# Reading substitutions in a minibinder for a CENP-V/GFA protein

The target is a CENP-V/GFA domain-containing protein from Sphingomonadales, or possibly one domain of it.

Target sequence: MSRIMTGGCQCGRVRYSVVVTDDDAYLCHFRMCQRATGGVFAALKQVPRDAVTWTTREPDRHASSEIAHRGFCAVCGTPLTYEGNGSDNMDLTVGSFDDAHRLRPVGHFGVESRHQAWIELVLLPEKRTRDLPNIVSQWMETRGHVPD

Starting binder sequence: DRYPYHVTLTLANAENEVLAEERYRSSDKKEAKREMLRRALRLARDSDEDEATVVAQVRYEEDGKYRSSWLVIEGKRGSGGETMPVSIRSNLDR

This is the structural model for those sequences.
């Protein structure tokens, strides 16, 4: 069953609507994925290019290699896409989806560059945002509430 | 390419399930946009849904860059029983 999902950058300047046929996503461990998103991996969902509609404006794009471009918001920095040159498909960052919780990782790519220590985190101490008084105080002083 | 303007339209219900899709290509940018608006309005009105969304785009390449024009219609069933557009957002004039 095909569904519409939506997403975009943190500031709202770049938004999309995408037709998806499943909830499958994947983890990209390639060094370029890590650097482009600032994470120890990138979570990506591959979709047909024509399934994506940019409902505010096109993302800003940077030629990340001789074979691809990466889309992002130049105002807030959110990474949004990986787009192989001439490909009928593109990848959207899972973190840019409004309902990212619906997506499920089904595979790993680039595992030779995987940072294994960052995958097994179950025994580390955990705190909620409300348990971080300096951060809470800063947001309460500036915005009056703690944002997402 | 004889028909460089690629148009897609998607109709979805309130649960975001896709009910219909239309695709066509055109040789003229302005005609592609006008026809897209006409089809999108018809899809919304003919949907027979209490709530419907139509998302549509014209995709093309210009100066080696991907470009698109987009249109989003939200429709709701009116007192007369037909689904009526209640919100239209687009960048068709750009």
């Amino acid at each position: 069953m095909s569904r519409i999902m939506t997403g975009g950058c943190q500031c709202g300047r770049v938004r999309y609507s995408v037709v998806v046929t499943d909830d499958d996503a994947y983890l990209c461990h390639f060094r370029m994925c890590q650097r482009a998103t600032g994470g120890v991996f990138a979570a990506l969902k591959q979709v047909p290019r024509d399934a994506v509609t940019w409902t505010t404006r096109e993302p800003d794009r940077h030629a990340s290699s001789e074979i691809a471009h990466r889309g992002f918001c130049a105002v807030c920095g959110t990474p949004l896409t990986y787009e192989g040159n001439g490909s009928d498909n593109m990848d959207l960052t899972v973190g840019s989806f409004d309902d990212a919780h619906r997506l499920r990782p089904v595979g790993h790519f680039g595992v030779e560059s995987r940072h294994q220590a960052w995958i097994e985190l179950v025994l580390l101490p955990e705190k909620r945002t409300r348990d971080l008084p300096n951060i809470v105080s800063q947001w309460m002083e500036t915005r009056g509430h703690v944002p997402d | 390419d004889r028909y460089p303007y690629h148009v897609t339209l998607t109709l979805a219900n309130a649960e975001n399930e896709v009910l219909a899709e239309e695709r066509y290509r055109s040789s003229d940018k302005k005609e592609a946009k006008r026809e897209m608006l006409r089809r999108a309005l018809r899809l919304a009105r003919d949907s027979d849904e209490d709530e419907a969304t139509v998302v549509a785009q014209v995709r093309y390449e210009e100066d080696g860059k991907y470009r698109s024009s987009w249109l989003v219609i939200e429709g709701k069933r009116g007192s007369g029983g037909e689904t009526m557009p209640v919100s239209i957002r687009s960048n068709l004039d750009r």

All structures here are computed, and every verdict on binding is a prediction from a modeled interface, not a measurement.

## 1. W70I

What does W70I, in the binder's fourth strand, do? The candidate ranks far lower than its parent, the best design so far. Tryptophan lies against target W54, T55 and T56 and hydrogen-bonds to the W54 backbone, whereas isoleucine only grazes T53, W54 and T55. Despite a few gains elsewhere, binder T10 and A12 also lose contact with target I4. A short, branched side chain probably cannot cover this surface as a flat ring does.

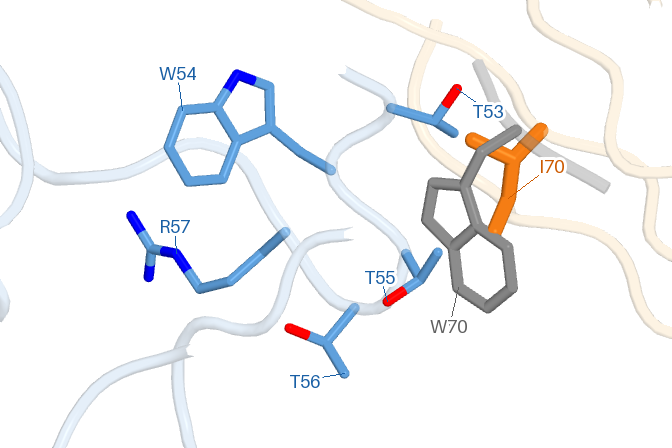
W70I beside target T53, W54, T55, T56 and R57, with the old side chain gray, the new one orange and target residues blue, as in all the close-ups. These views use one predicted model apiece and draw its polar contacts as dashes; the description keeps to bonds found in a majority of the models.

## 2. Q57S

How does Q57S fare in the third strand? It is predicted to strengthen binding. Serine gives up glutamine's hydrogen bonds to the backbone of target D50 and V52 but still rests against T53. Meanwhile binder V18 reaches target V19, and binder Y66 reaches target R61. The smaller residue may let the two surfaces settle together more closely. This candidate becomes the parent.

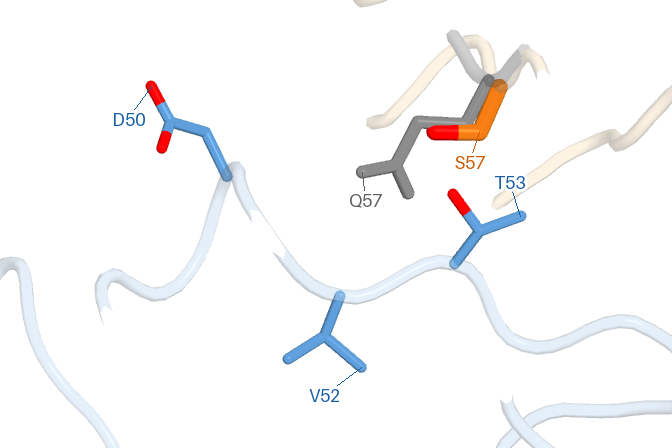
Q57S with target D50, V52 and T53.

## 3. S68L

What follows from S68L in the fourth strand? The prediction is that it greatly weakens binding. Serine's hydroxyl hydrogen-bonds to target E58, and with leucine the complex can no longer be modeled reliably. Putting a larger, nonpolar group beside a carboxylate plausibly costs both the bond and the fit.

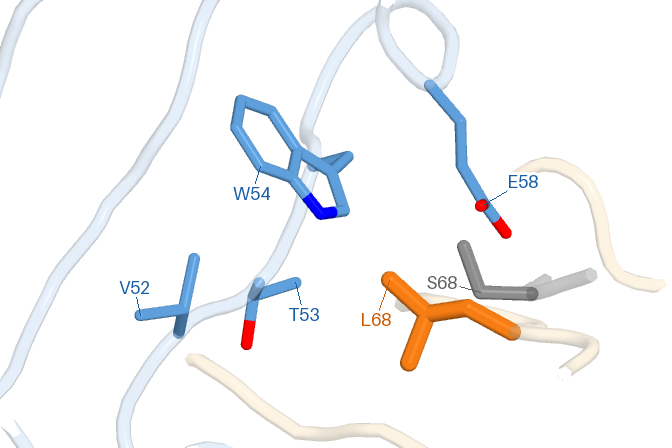
S68L with target V52, T53, W54 and E58.

## 4. S90N

Does S90N, in the fifth strand, make a difference? It is predicted to be harmless, with no real gain. Neither residue touches the target consistently, which would explain why one small polar group can replace another. The parent is kept.

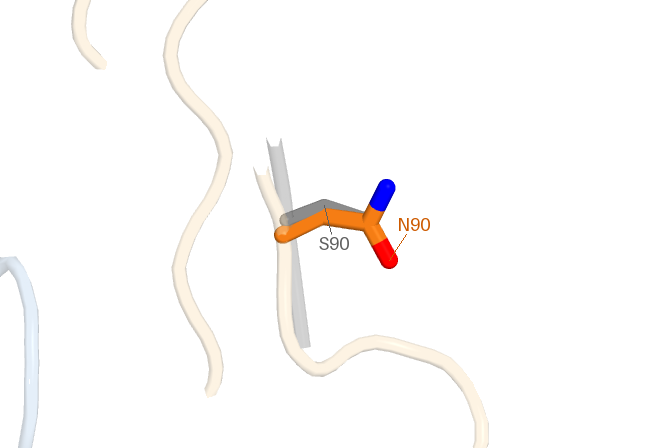
S90N, with no target residue near enough to draw.

## 5. V18Q/R59V

What happens when V18Q in a loop joins R59V in the third strand? Together they are predicted to be very damaging. In the parent, V18 forms a backbone hydrogen bond with target S2 and nestles against S2, R3 and V19, while R59 lies against target D50. The candidate has no dependable modeled placement. Losing a compact hydrophobic group or a positive charge near aspartate could each matter, and the pair does not separate them.

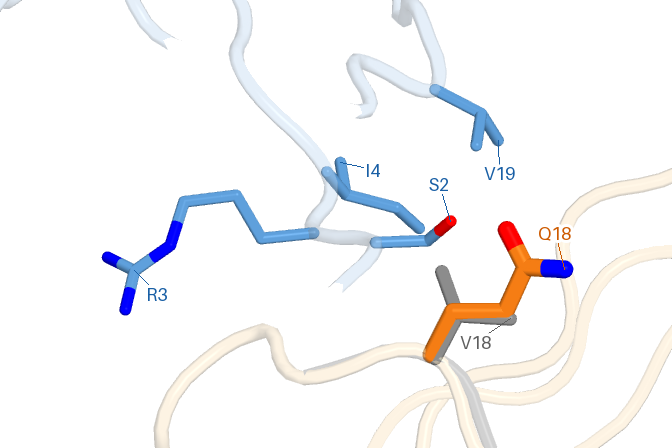
V18Q, laid onto the parent's pose, with target S2, R3, I4 and V19.

## 6. R23A

Where does R23A, in the second strand, leave the design? It ranks about level with the parent, which stays. The salt bridge to target D50 disappears, and alanine makes no lasting contact. However, binder R59 gains hydrogen bonds to target T53 and to the backbone of D50 and V52. These may compensate, or the bridge may have contributed little, as is common for exposed ion pairs.

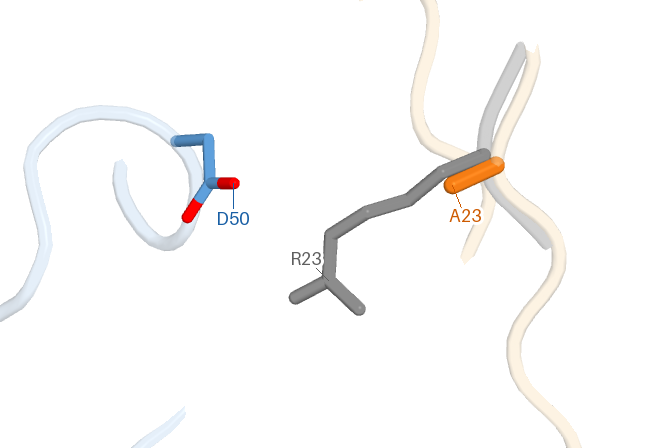
R23A with target D50.

## 7. E61R/S69K

How do E61R in the third strand and S69K in the fourth perform together? The pair is predicted to be advantageous. Neither position holds a contact with the target before or after, so contacts do not explain the gain. Added positive charge might act at a distance or alter the binder's own sheet, but neither substitution can be credited alone. Both pass into the new parent.

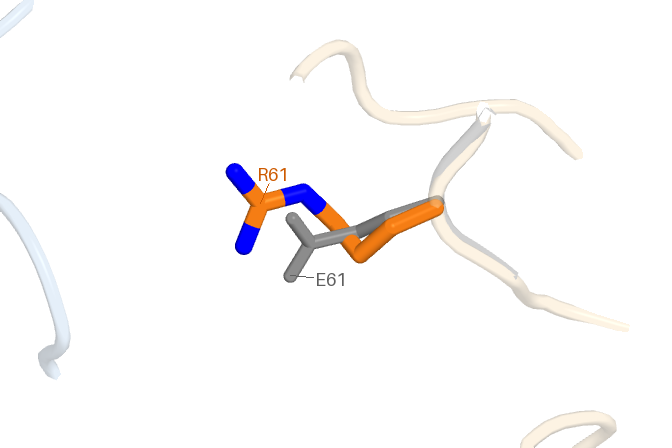
E61R, with no target residue near enough to draw.

## 8. A56V/S68N

What comes of A56V in the third strand alongside S68N in the fourth? This candidate ranks much worse. Position 56 only brushes target T53 either way. Asparagine at 68 loses serine's hydrogen bond to target E58 and merely skims T53, W54 and E58. Backbone hydrogen bonds shift elsewhere, and the contacts with target V19 and R61 that came with Q57S vanish. Given S68L, position 68 is the likelier cause, although A56V may contribute.

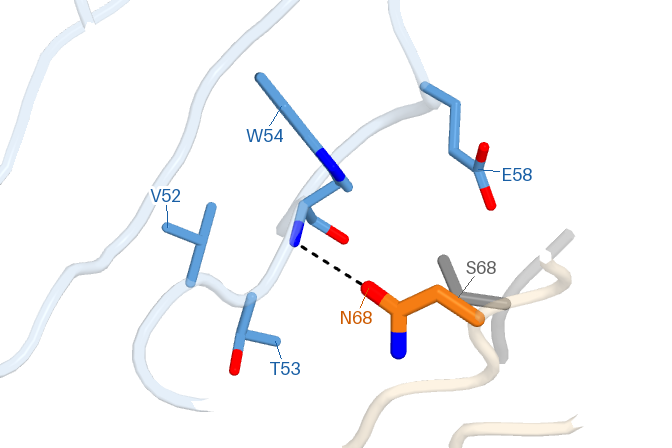
S68N with target V52, T53, W54 and E58.

## 9. V18P

What is the effect of the loop substitution V18P? It is predicted to be severely harmful, and no trustworthy arrangement of the complex emerges. Proline lacks a backbone NH and restricts the chain's shape, so it may disrupt valine's pairing with target S2 as well as its fit against R3 and V19. Both candidates that replace V18 fall sharply, suggesting that the valine matters, though only this one changes it alone.

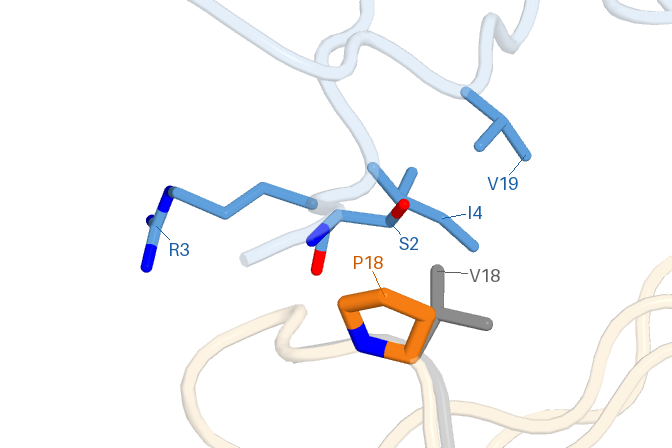
V18P, laid onto the parent's pose, with target S2, R3, I4 and V19.

## 10. T8Y

How does the first strand respond to T8Y? The candidate ranks far below the parent. Threonine has only a glancing contact with target D50, and tyrosine adds just another with V19. Nearby, binder T10 loses target I4 and V19, and A12 loses I4. The ring may prop this strand away from the hydrophobic patch. New contacts from binder V18 to target I4, and from R59 to the target backbone, evidently do not make up for it.

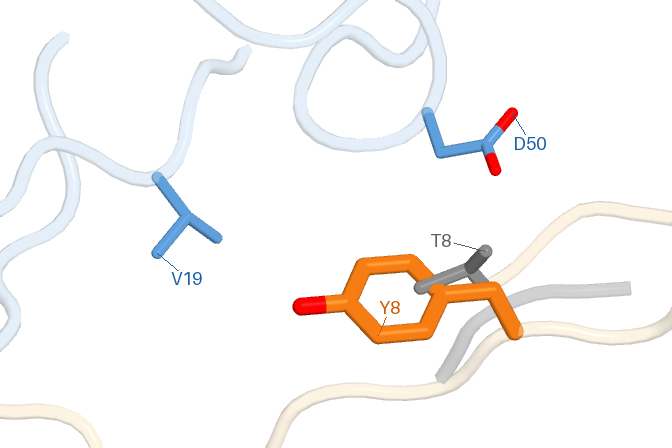
T8Y with target V19 and D50.

## 11. W70F

What about W70F in the fourth strand? This substitution is predicted to be helpful, and it is carried forward. Phenylalanine still covers target W54, T55 and T56, although it cannot make the hydrogen bond that this parent's tryptophan offers to the T56 backbone. Binder R89 gains a bond to the target T55 backbone, but it does so with W70I too, so that alone is no explanation. The three residues tried suggest that an aromatic face matters more than the indole NH.

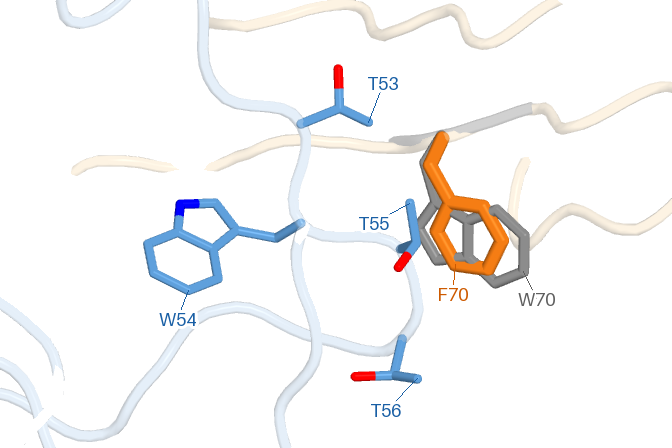
W70F with target T53, W54, T55 and T56.

## 12. E17R

Does the charge reversal E17R in a loop register? It is predicted to be tolerated, with binding essentially unchanged. Glutamate lightly touches target S2 and R3, and arginine just as lightly touches M1 and S2. Such a peripheral side chain is probably solvated enough for either charge. The parent stands.

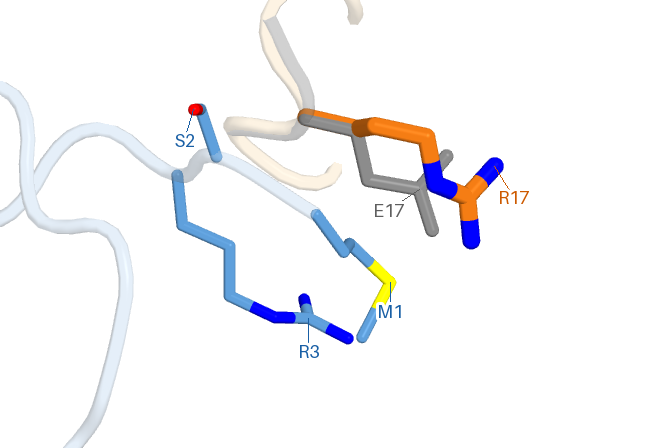
E17R with target M1, S2 and R3.

## 13. S57Y

Which way does S57Y move the design? This third-strand substitution is predicted to weaken binding drastically. Serine sits against target T53, while the tyrosine candidate yields no convincing docked structure. Serine outranks glutamine and far outranks tyrosine, which points to a tight space that a flexible chain can adapt to but a rigid ring cannot.

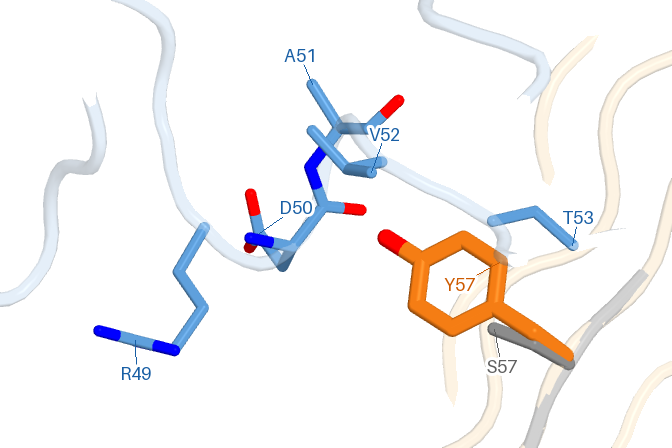
S57Y, laid onto the parent's pose, with target R49, D50, A51, V52 and T53.

## 14. N16S

What changes with N16S in a loop? The ranking hardly moves, so the parent remains. Serine, like asparagine, lies against target I4 and shares a backbone-to-backbone hydrogen bond with it. Because that bond belongs to the main chain, either small polar side chain can apparently support it.

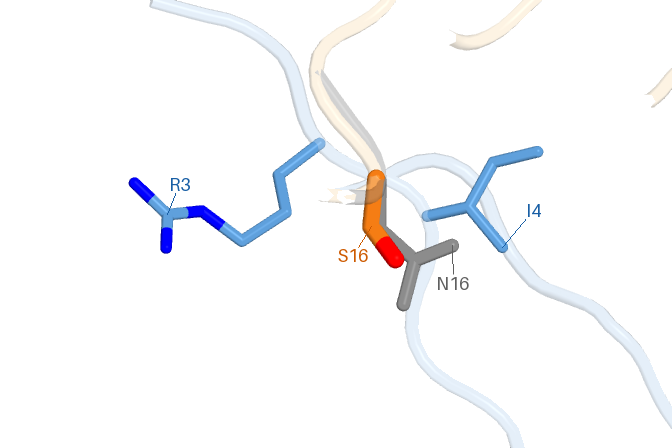
N16S with target R3 and I4.

## 15. Y66R

How is Y66R received in the fourth strand? It is predicted to be neutral and is not adopted. Tyrosine leans on target R49 and R61. Arginine keeps only the R49 contact and brings two positive charges close together. The contacts alone would suggest a cost, but arginines can stack, and water may screen their repulsion.

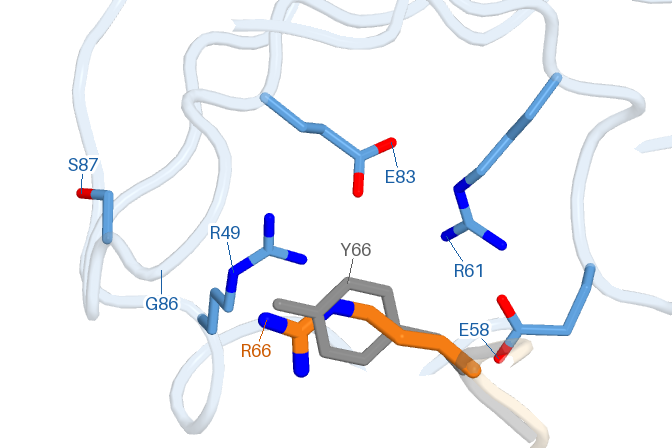
Y66R with target R49, E58, R61, E83, G86 and S87.

## 16. S68W

What does S68W do in the fourth strand? The candidate ranks much lower. Tryptophan presses against target W54 and E58 but forfeits serine's hydrogen bond to E58. Binder V55 gains target S17, while V18 loses target V19 and Y66 loses target R61. As with leucine and asparagine, a larger residue seems unable to replace the small, well-placed hydroxyl.

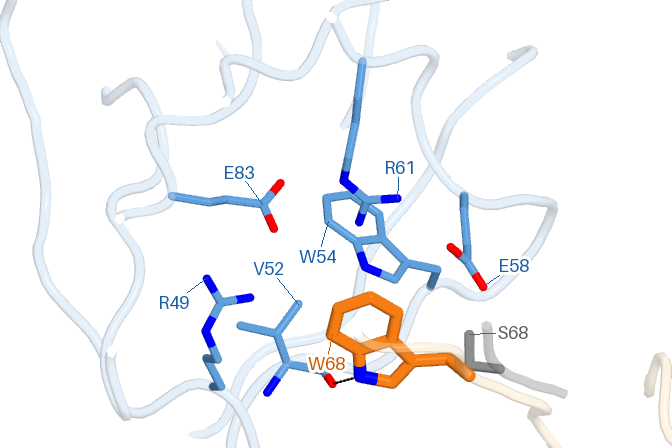
S68W with target R49, V52, W54, E58, R61 and E83.

## What the target wants from a binder

The best design carries Q57S/E61R/S69K/W70F. It ranks far higher than the start, and its interface is predicted with confidence.

Final binder sequence: DRYPYHVTLTLANAENEVLAEERYRSSDKKEAKREMLRRALRLARDSDEDEATVVASVRYREDGKYRSKFLVIEGKRGSGGETMPVSIRSNLDR

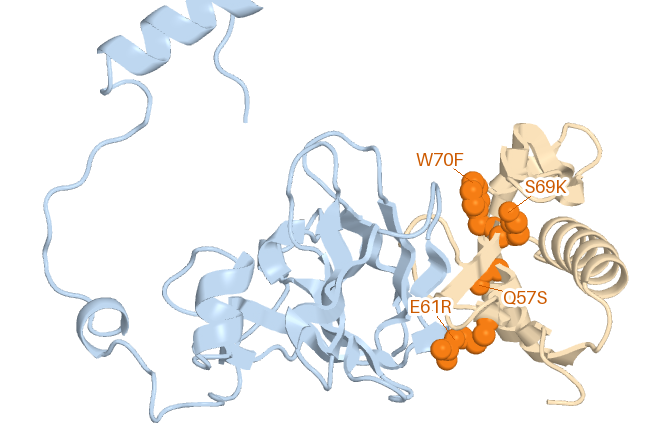
The final complex, with the target pale blue, the binder pale orange and the side chains that differ from the start as orange spheres.

The predictions favor a close fit to two target regions. In the first, binder E15, N16 and V18 make backbone hydrogen bonds with target residues 2 to 4, while T10, A12 and V18 cover the I4 and V19 patch. They favor keeping valine at 18 and avoiding proline there or a bulky ring at 8.

In the second, binder V55 and S57 meet target T53, S68 bonds to E58, and F70 covers W54 to T56. Here the predictions favor serine at 57 and 68, where bulk fares badly, and an aromatic ring at 70, with phenylalanine ahead of tryptophan and isoleucine far behind. Binder R59, beside target D50, is prudent to keep, although it is never changed alone.

Binder positions 16, 17, 23, 66 and 90 tolerate the substitutions tried, and E61R/S69K is favored as a pair for reasons the contacts leave open. Overall, the predictions reward side chains sized to their space, even at the cost of a hydrogen bond.